The target is protein GrpE from Candidatus Saccharibacteria bacterium.

Target sequence: MKQQKSDKKPQSKQQQPDEAAQQLGELTADLQRIQAEFINYKTRVEGEKSQLSEFAKAQVIKDLLPVIDDLERALTHQPKELESDKWAQGVKKIHERLIQQLTKLGVTKIEALSQPFDHNLHEAVQVEGEGDTQVVSGVLQNGYMLGETVIRHAVVKVQNS

Starting minibinder sequence: MSEFERKIAILEQMSETMEILIELFAEYEQHVAEHGETEESARIARRIFRNAAKLRRLFRALQ

Computed backbone of the complex, before any changes:
Amino acid sequence: MKQQKSDKKPQSKQQQPDEAAQQLGELTADLQRIQAEFINYKTRVEGEKSQLSEFAKAQVIKDLLPVIDDLERALTHQPKELESDKWAQGVKKIHERLIQQLTKLGVTKIEALSQPFDHNLHEAVQVEGEGDTQVVSGVLQNGYMLGETVIRHAVVKVQNS
Amino acid sequence: MSEFERKIAILEQMSETMEILIELFAEYEQHVAEHGETEESARIARRIFRNAAKLRRLFRALQ
């Protein structure tokens, strides 16, 4: 689109037909180039925003996992005092809520205990026994998936039998 | 306020921030599915990043 900021001269009076046609052709090419650049910019920005949203979701999940671990550790080692029952209930409630929130984001816990050992899902840090059958005998740290992607392997003990 | 009560309060703020993030992720995904990337989806994305940053600050305060 051609814009004139002043009323200084009618273009029709002083331009030769060759020159006006050339200016129109050049303006048309400029507009087409600008449109293509705008489309390319829009496509790139949309792709970057989509990647950033997926990255942000993964980062939020990864930031929460240590908190989940700490809560689970606290629940496992909590004192048996009556006074602590109120605060233990608070910790348990928060843990349950955080797990439910992870589930809403598409996170699932990796099933490990009593399962066959699977190096795609589990990281063995202790292996005991002899035999050809490897079974997860204990879970030291829970693992998690986001959809089909392993965010973190379960850290496990393995028993051969 | 005891250290235990302080940590519980921080954990509750983290849970609240997570609920906001869950809603924002759903809103972002639905908007993009229906309308593509727009100025509105950019506004939602900025809210996502602000709340993710808040979650990290709360995590550091928990330490």
């Amino acid at each position: 689109m051609k814009q004139q900021k002043s009323d200084k001269k009618p273009q029709s009076k002083q331009q030769q037909p060759d020159e006006a046609a050339q200016q129109l052709g050049e303006l048309t090419a400029d507009l087409q180039r600008i449109q293509a650049e705008f489309i390319n910019y829009k496509t790139r920005v949309e792709g970057e925003k989509s990647q950033l949203s997926e990255f942000a979701k993964a980062q939020v999940i990864k930031d929460l996992l240590p908190v989940i671990d700490d809560l689970e550790r606290a629940l496992t080692h909590q004192p048996k005092e009556l006074e602590s029952d109120k605060w233990a209930q608070g910790v348990k409630k928060i843990h349950e809520r955080l797990i439910q929130q992870l589930t809403k984001l598409g996170v699932t816990k990796i099933e490990a205990l009593s399962q066959p050992f699977d190096h795609n899902l589990h990281e063995a840090v202790q292996v005991e026994g002899e035999g050809d059958t490897q079974v997860v005998s204990g879970v030291l740290q829970n693992g998690y998936m986001l959809g089909e992607t392993v965010i973190r392997h379960a850290v496990v003990k393995v028993q051969n039998s | 306020m005891s250290e235990f009560e302080r940590k519980i309060a921080i954990l509750e703020q983290m849970s609240e921030t997570m609920e906001i993030l869950i809603e924002l992720f759903a809103e972002y995904e639905q908007h993009v599915a229906e309308h593509g990337e727009t100025e509105e989806s950019a506004r939602i994305a900025r809210r996502i990043f602000r709340n993710a940053a808040k979650l990290r600050r709360l995590f550091r305060a928990l330490q």

All structures here are computed, so every effect on binding is a prediction rather than a measurement.

## Design 1: I22V

The binder swap I22V is expected to help greatly, and it gives the new baseline. On helix 1, valine rests against target Q101, K104 and L105, just as isoleucine does. Nearby, binder S15 and E19 lose their hydrogen bonds to target Q101, and E19 packs against it instead. The smaller side chain may fit more comfortably, though the contacts alone do not explain so large a gain.

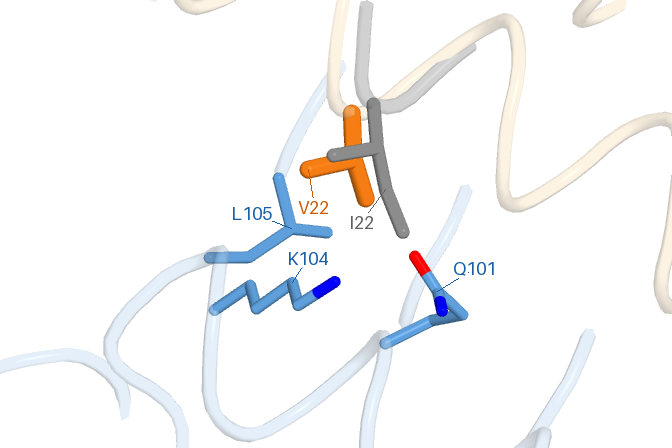
I22V beside target Q101, K104 and L105, with the old side chain gray, the new one orange and target residues blue. The close-ups each come from a single predicted structure, whose polar contacts are dashed; the text follows the consensus of the predictions, so the two can differ.

## Design 2: F4L/V22E/F59N

Together, F4L/V22E/F59N are expected to hurt badly. The binder shifts position: residue 4 leaves target W87, E22 has no lasting partner, and residue 59 on helix 2 leaves target P66 and V67. Putting a charge at a packed position while removing aromatic rings plausibly undermines the original fit.

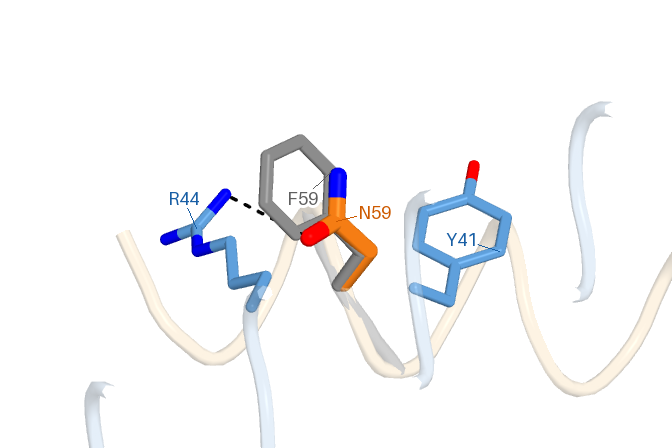
F59N near target Y41 and R44, with the old binder laid onto the new pose.

## Design 3: M18I/E19K/R60K

M18I/E19K/R60K is expected to hurt severely, and the binder cannot be placed reliably. In the baseline, M18 lies among target V60, L64, L98 and Q101, E19 touches target Q101, and R60 has no regular partner. Branching at 18 or charge reversal at 19 could be responsible.

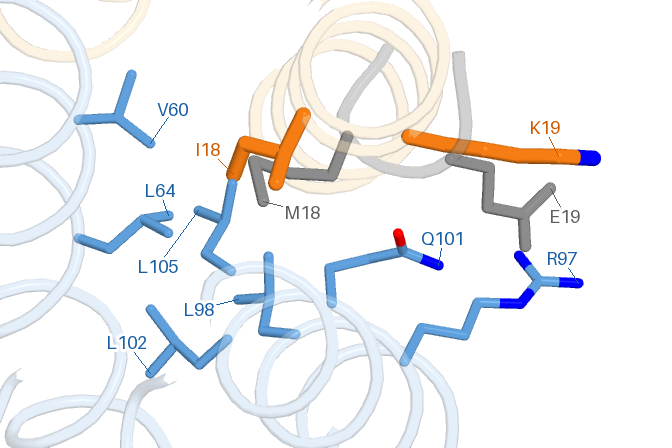
M18I/E19K with target V60, L64, R97, L98 and Q101.

## Design 4: F4Y/E29R/R56L

Expect F4Y/E29R/R56L to hurt greatly. No dependable binding arrangement emerges. The baseline sets F4 against target W87 and forms salt bridges from E29 to target K57 and from R56 to target D63. Neither R29 nor L56 can supply the matching charge, a likely cost, while the effect of tyrosine's hydroxyl is unresolved.

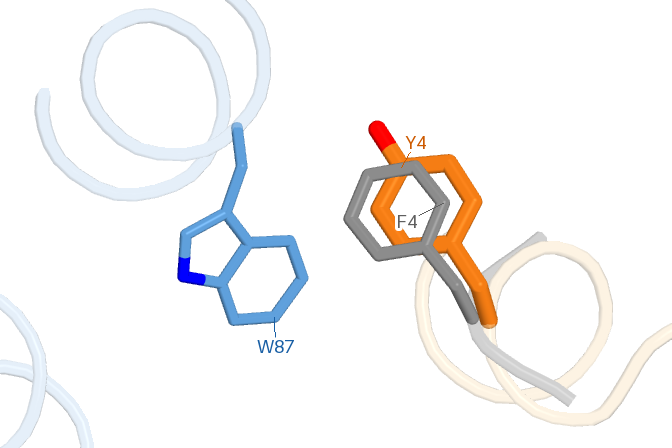
F4Y beside target W87, with the variant laid onto the baseline pose.

## Design 5: I8T/E29D/R56Q

The combination I8T/E29D/R56Q is expected to hurt. On helix 1, the smaller, polar T8 only grazes target W87 and I94, where isoleucine packs. D29 keeps the salt bridge to target K57 and adds a hydrogen bond to target S53. Q56 trades the salt bridge with target D63 for a hydrogen bond and packing. The losses at 8 and 56 may outweigh any gain at 29.

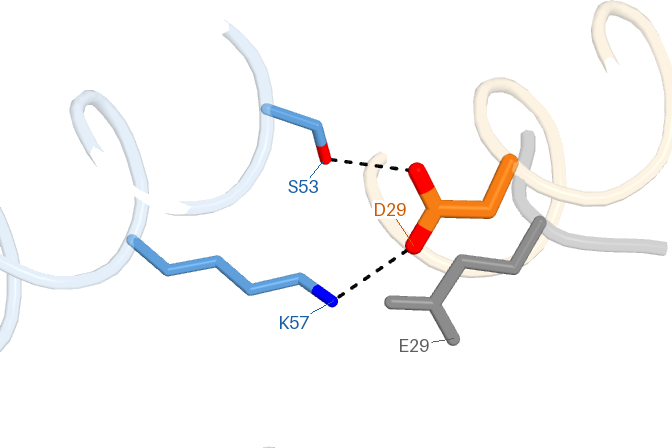
E29D with target S53 and K57.

## Design 6: R56Y

By itself, R56Y is expected to hurt greatly. Arginine on helix 2 pairs with the negative charge of target D63, whereas neutral tyrosine hardly reaches it. As a lone swap, this is good evidence that the salt bridge matters in the model.

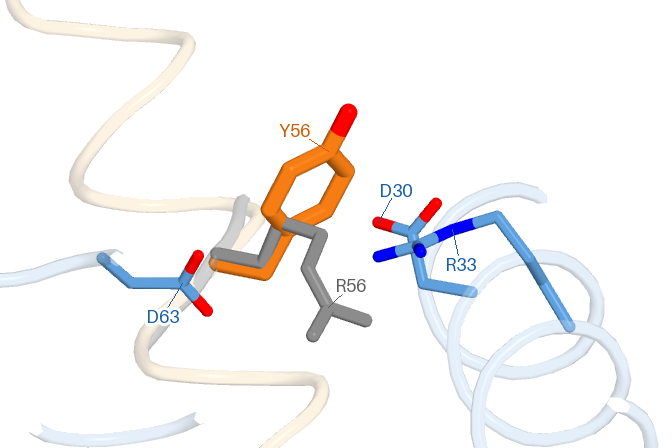
R56Y with target D30, R33 and D63, the old binder laid onto the new pose.

## Design 7: F4M/M18I/V22I

F4M/M18I/V22I is expected to hurt by a wide margin. M4 still meets target W87, but residue 18 loses target V60 and L98, and residue 22 loses target K104. Undoing the swap from design 1 probably contributes. Isoleucine also branches close to the backbone, which may limit its reach at 18.

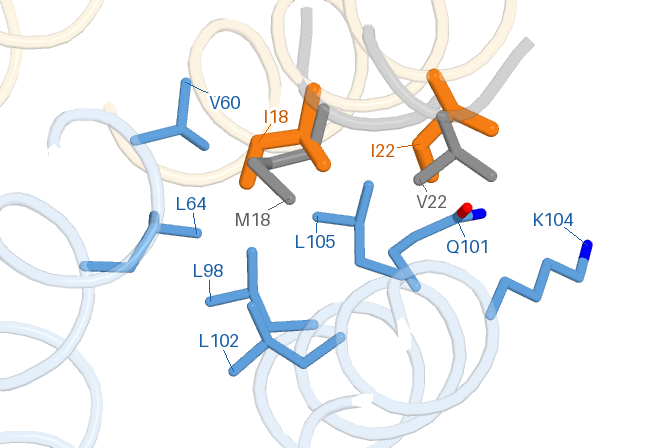
M18I/V22I among target V60, L64, L98, Q101, K104 and L105.

## Design 8: I8T/E12Q/R56E

Making I8T/E12Q/R56E is expected to hurt badly. T8 exchanges nonpolar packing for a hydrogen bond to target W87, and Q12 preserves the contact with target I94. E56 puts a negative charge beside target D63, so an attraction likely becomes a repulsion.

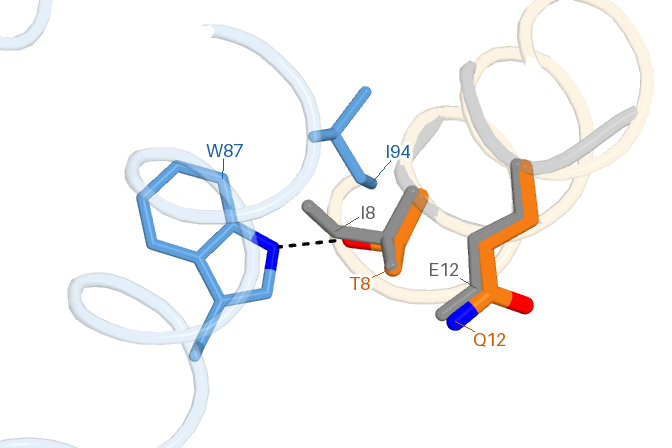
I8T/E12Q with target W87 and I94, the old binder laid onto the new pose.

## Design 9: F25V/L62Y

The pair F25V/L62Y is expected to hurt severely. F25 on helix 1 spans target A56, K57 and L105, while valine reaches only L105. Y62 on helix 2 stays against target V67. New contacts from binder M18 to target L105 and binder F59 to target D63 apparently fail to compensate.

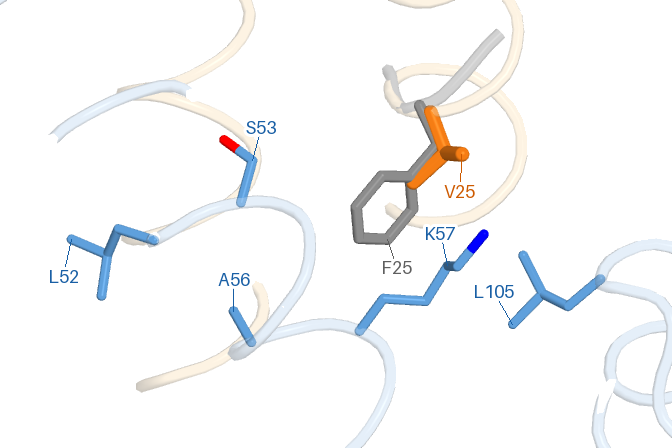
F25V with target L52, S53, A56, K57 and L105.

## Design 10: V22L/E37Q/F49M

V22L/E37Q/F49M is expected to hurt greatly, leaving the binder's position uncertain. Leucine adds bulk where valine meets target Q101, K104 and L105. Q37 removes the charge that links the binder's loop to target K49, while binder F49 has no consistent contact in the baseline. Crowding at 22 would agree with design 1, but it is not isolated here.

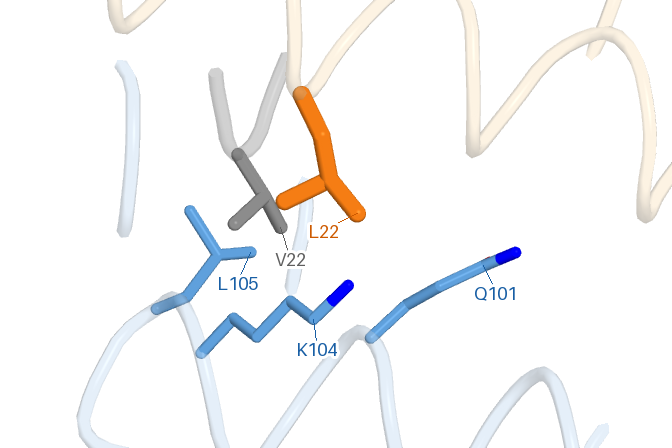
V22L beside target Q101, K104 and L105.

## Design 11: M14F/F25L

Expect M14F/F25L to hurt badly. The model finds no convincing complex. In the baseline, M14 on helix 1 touches target V67, and a rigid ring may fit poorly there. Leucine at 25 may also cover less of target A56, K57 and L105 than phenylalanine does.

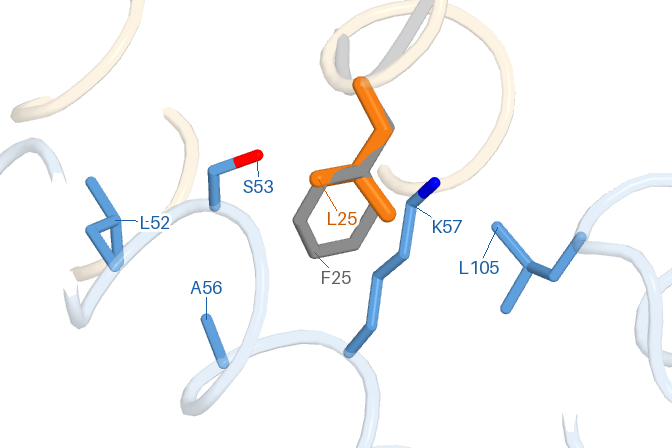
F25L near target A56, K57 and L105, with the variant laid onto the baseline pose.

## Design 12: M18L

M18L alone is expected to make little difference, so the baseline stays. Leucine keeps target L64, L98 and Q101 and trades V60 for L102, while binder L55 gains a contact with target L64. This looks like an even exchange of hydrophobic packing.

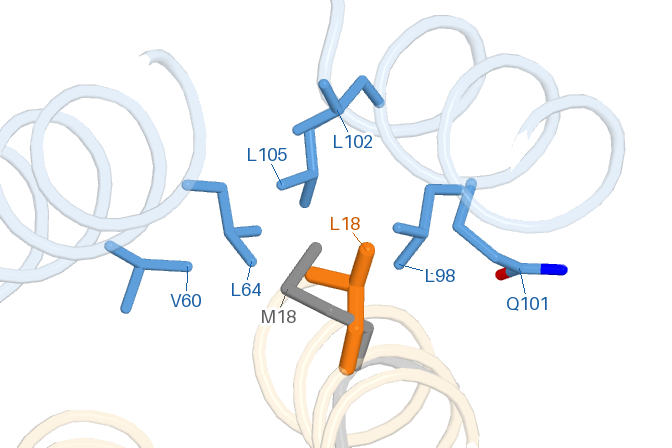
M18L among target V60, L64, L98, Q101 and L102.

## Design 13: E29D/F49M/R56L

Combined, E29D/F49M/R56L are expected to hurt greatly. The placement is too uncertain to read new contacts. D29 retains the charge that suits target K57, and F49 has no stable contact to lose. Suspicion therefore falls on L56, which cannot form the salt bridge to target D63.

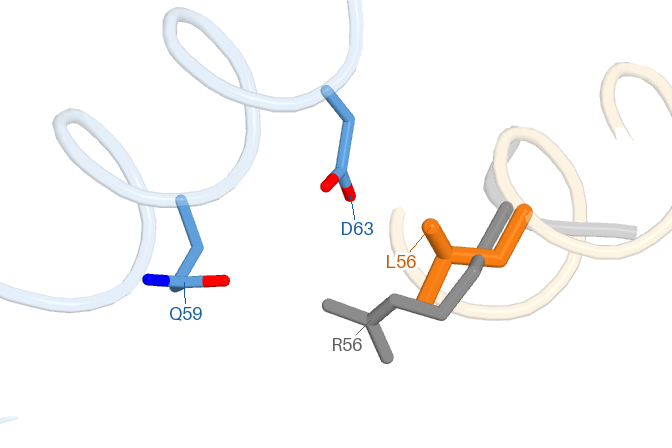
R56L near target Q59 and D63, with the variant laid onto the baseline pose.

## Design 14: F25N

The single swap F25N is expected to hurt severely, and no well-defined complex remains. A small polar amide replaces the ring lying across target A56, K57 and L105. Along with the valine and leucine designs, this suggests that the patch needs a broad hydrophobic side chain.

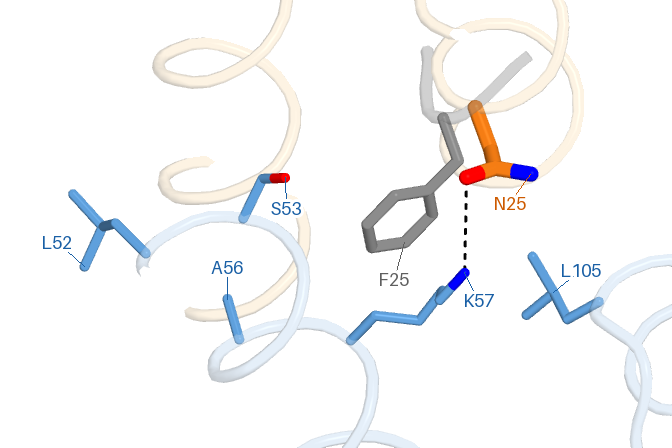
F25N with target L52, S53, A56, K57 and L105.

## Design 15: E19D/E29R

E19D/E29R is expected to hurt badly, and the binder has no reliable placement. Shortening residue 19 may pull it away from target Q101. At 29, a positive charge replaces the partner of target K57 and could repel it, as in design 4.

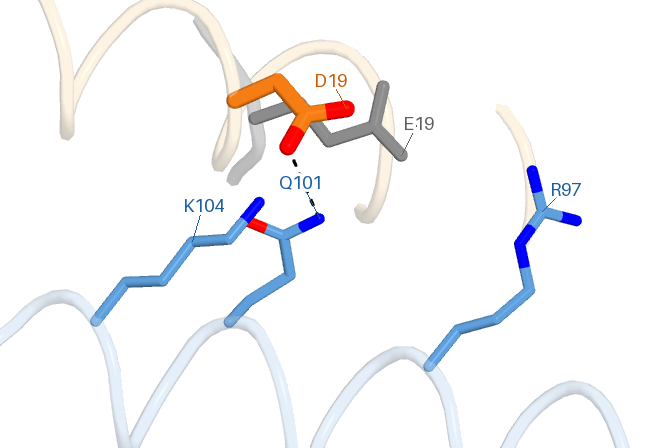
E19D near target R97, Q101 and K104.

## Design 16: M18L/E29D

Pairing M18L/E29D is expected to help, and both swaps join the baseline. L18 and L55 repeat their packing from design 12. D29 keeps the salt bridge to target K57 and gains a hydrogen bond to target S53, despite lying near the negative charge of target E54. Since M18L alone is neutral, the shorter acid probably supplies the gain, at least alongside L18.

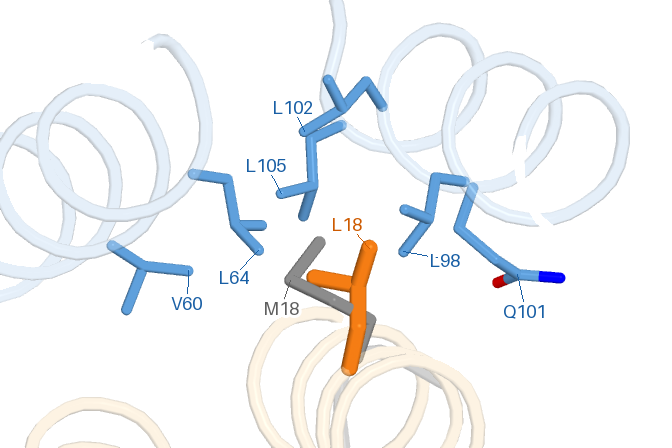
M18L with target V60, L64, L98, Q101 and L102.

## Design 17: I8M/F59N/L62R

I8M/F59N/L62R is expected to help, and all three swaps are carried forward. M8 leaves target W87, keeps I94 and reaches G90 and V91. N59 gives up packing against target P66 and V67, only brushing D63 and V67. R62 still lies against target V67 and adds a salt bridge to D70, using both its hydrocarbon stem and its charged tip. The gains at 8 and 62 may outweigh the lost packing at 59, but no swap is tested alone.

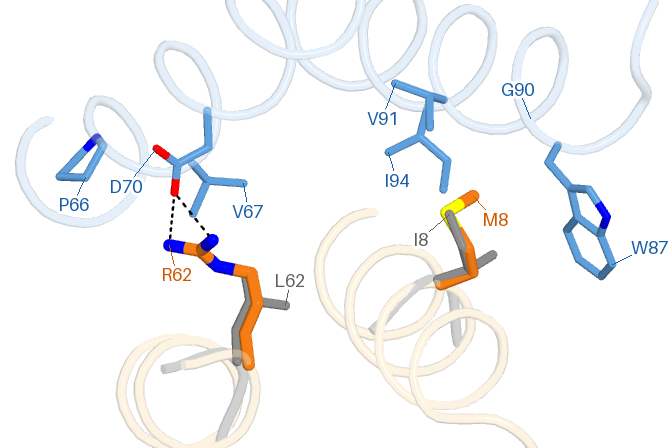
I8M/L62R with target V67, D70, W87, G90, V91 and I94.

## What this target wants

Design 17 is the best overall. It carries I8M/M18L/I22V/E29D/F59N/L62R and is predicted to bind far better than the start, with a well-defined modelled interface.

Final sequence: MSEFERKMAILEQMSETLEILVELFAEYDQHVAEHGETEESARIARRIFRNAAKLRRLNRARQ

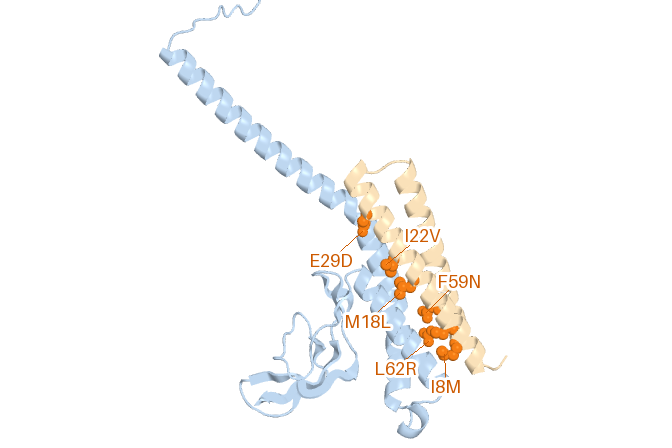
The final complex, with the target pale blue, the binder pale orange and side chains that differ from the start as orange spheres.

The predictions favor a hydrophobic face on binder helix 1 with carefully matched sizes. That means a compact valine at 22 against target Q101, K104 and L105, a broad phenylalanine at 25 over target A56 and K57, and leucine or methionine at 18 near target L64 and L98. Binder F4 and a nonpolar residue at 8 extend this face to target W87 and I94, although the evidence there comes only from combined swaps.

Around that face, the predictions favor complementary charges: binder R56 for target D63, binder D29 for target K57 and, more tentatively, binder R62 for target D70. They argue against replacing R56, shrinking F25 or enlarging V22. With less certainty, they also disfavor isoleucine at 18, threonine at 8 and a positive charge at 29.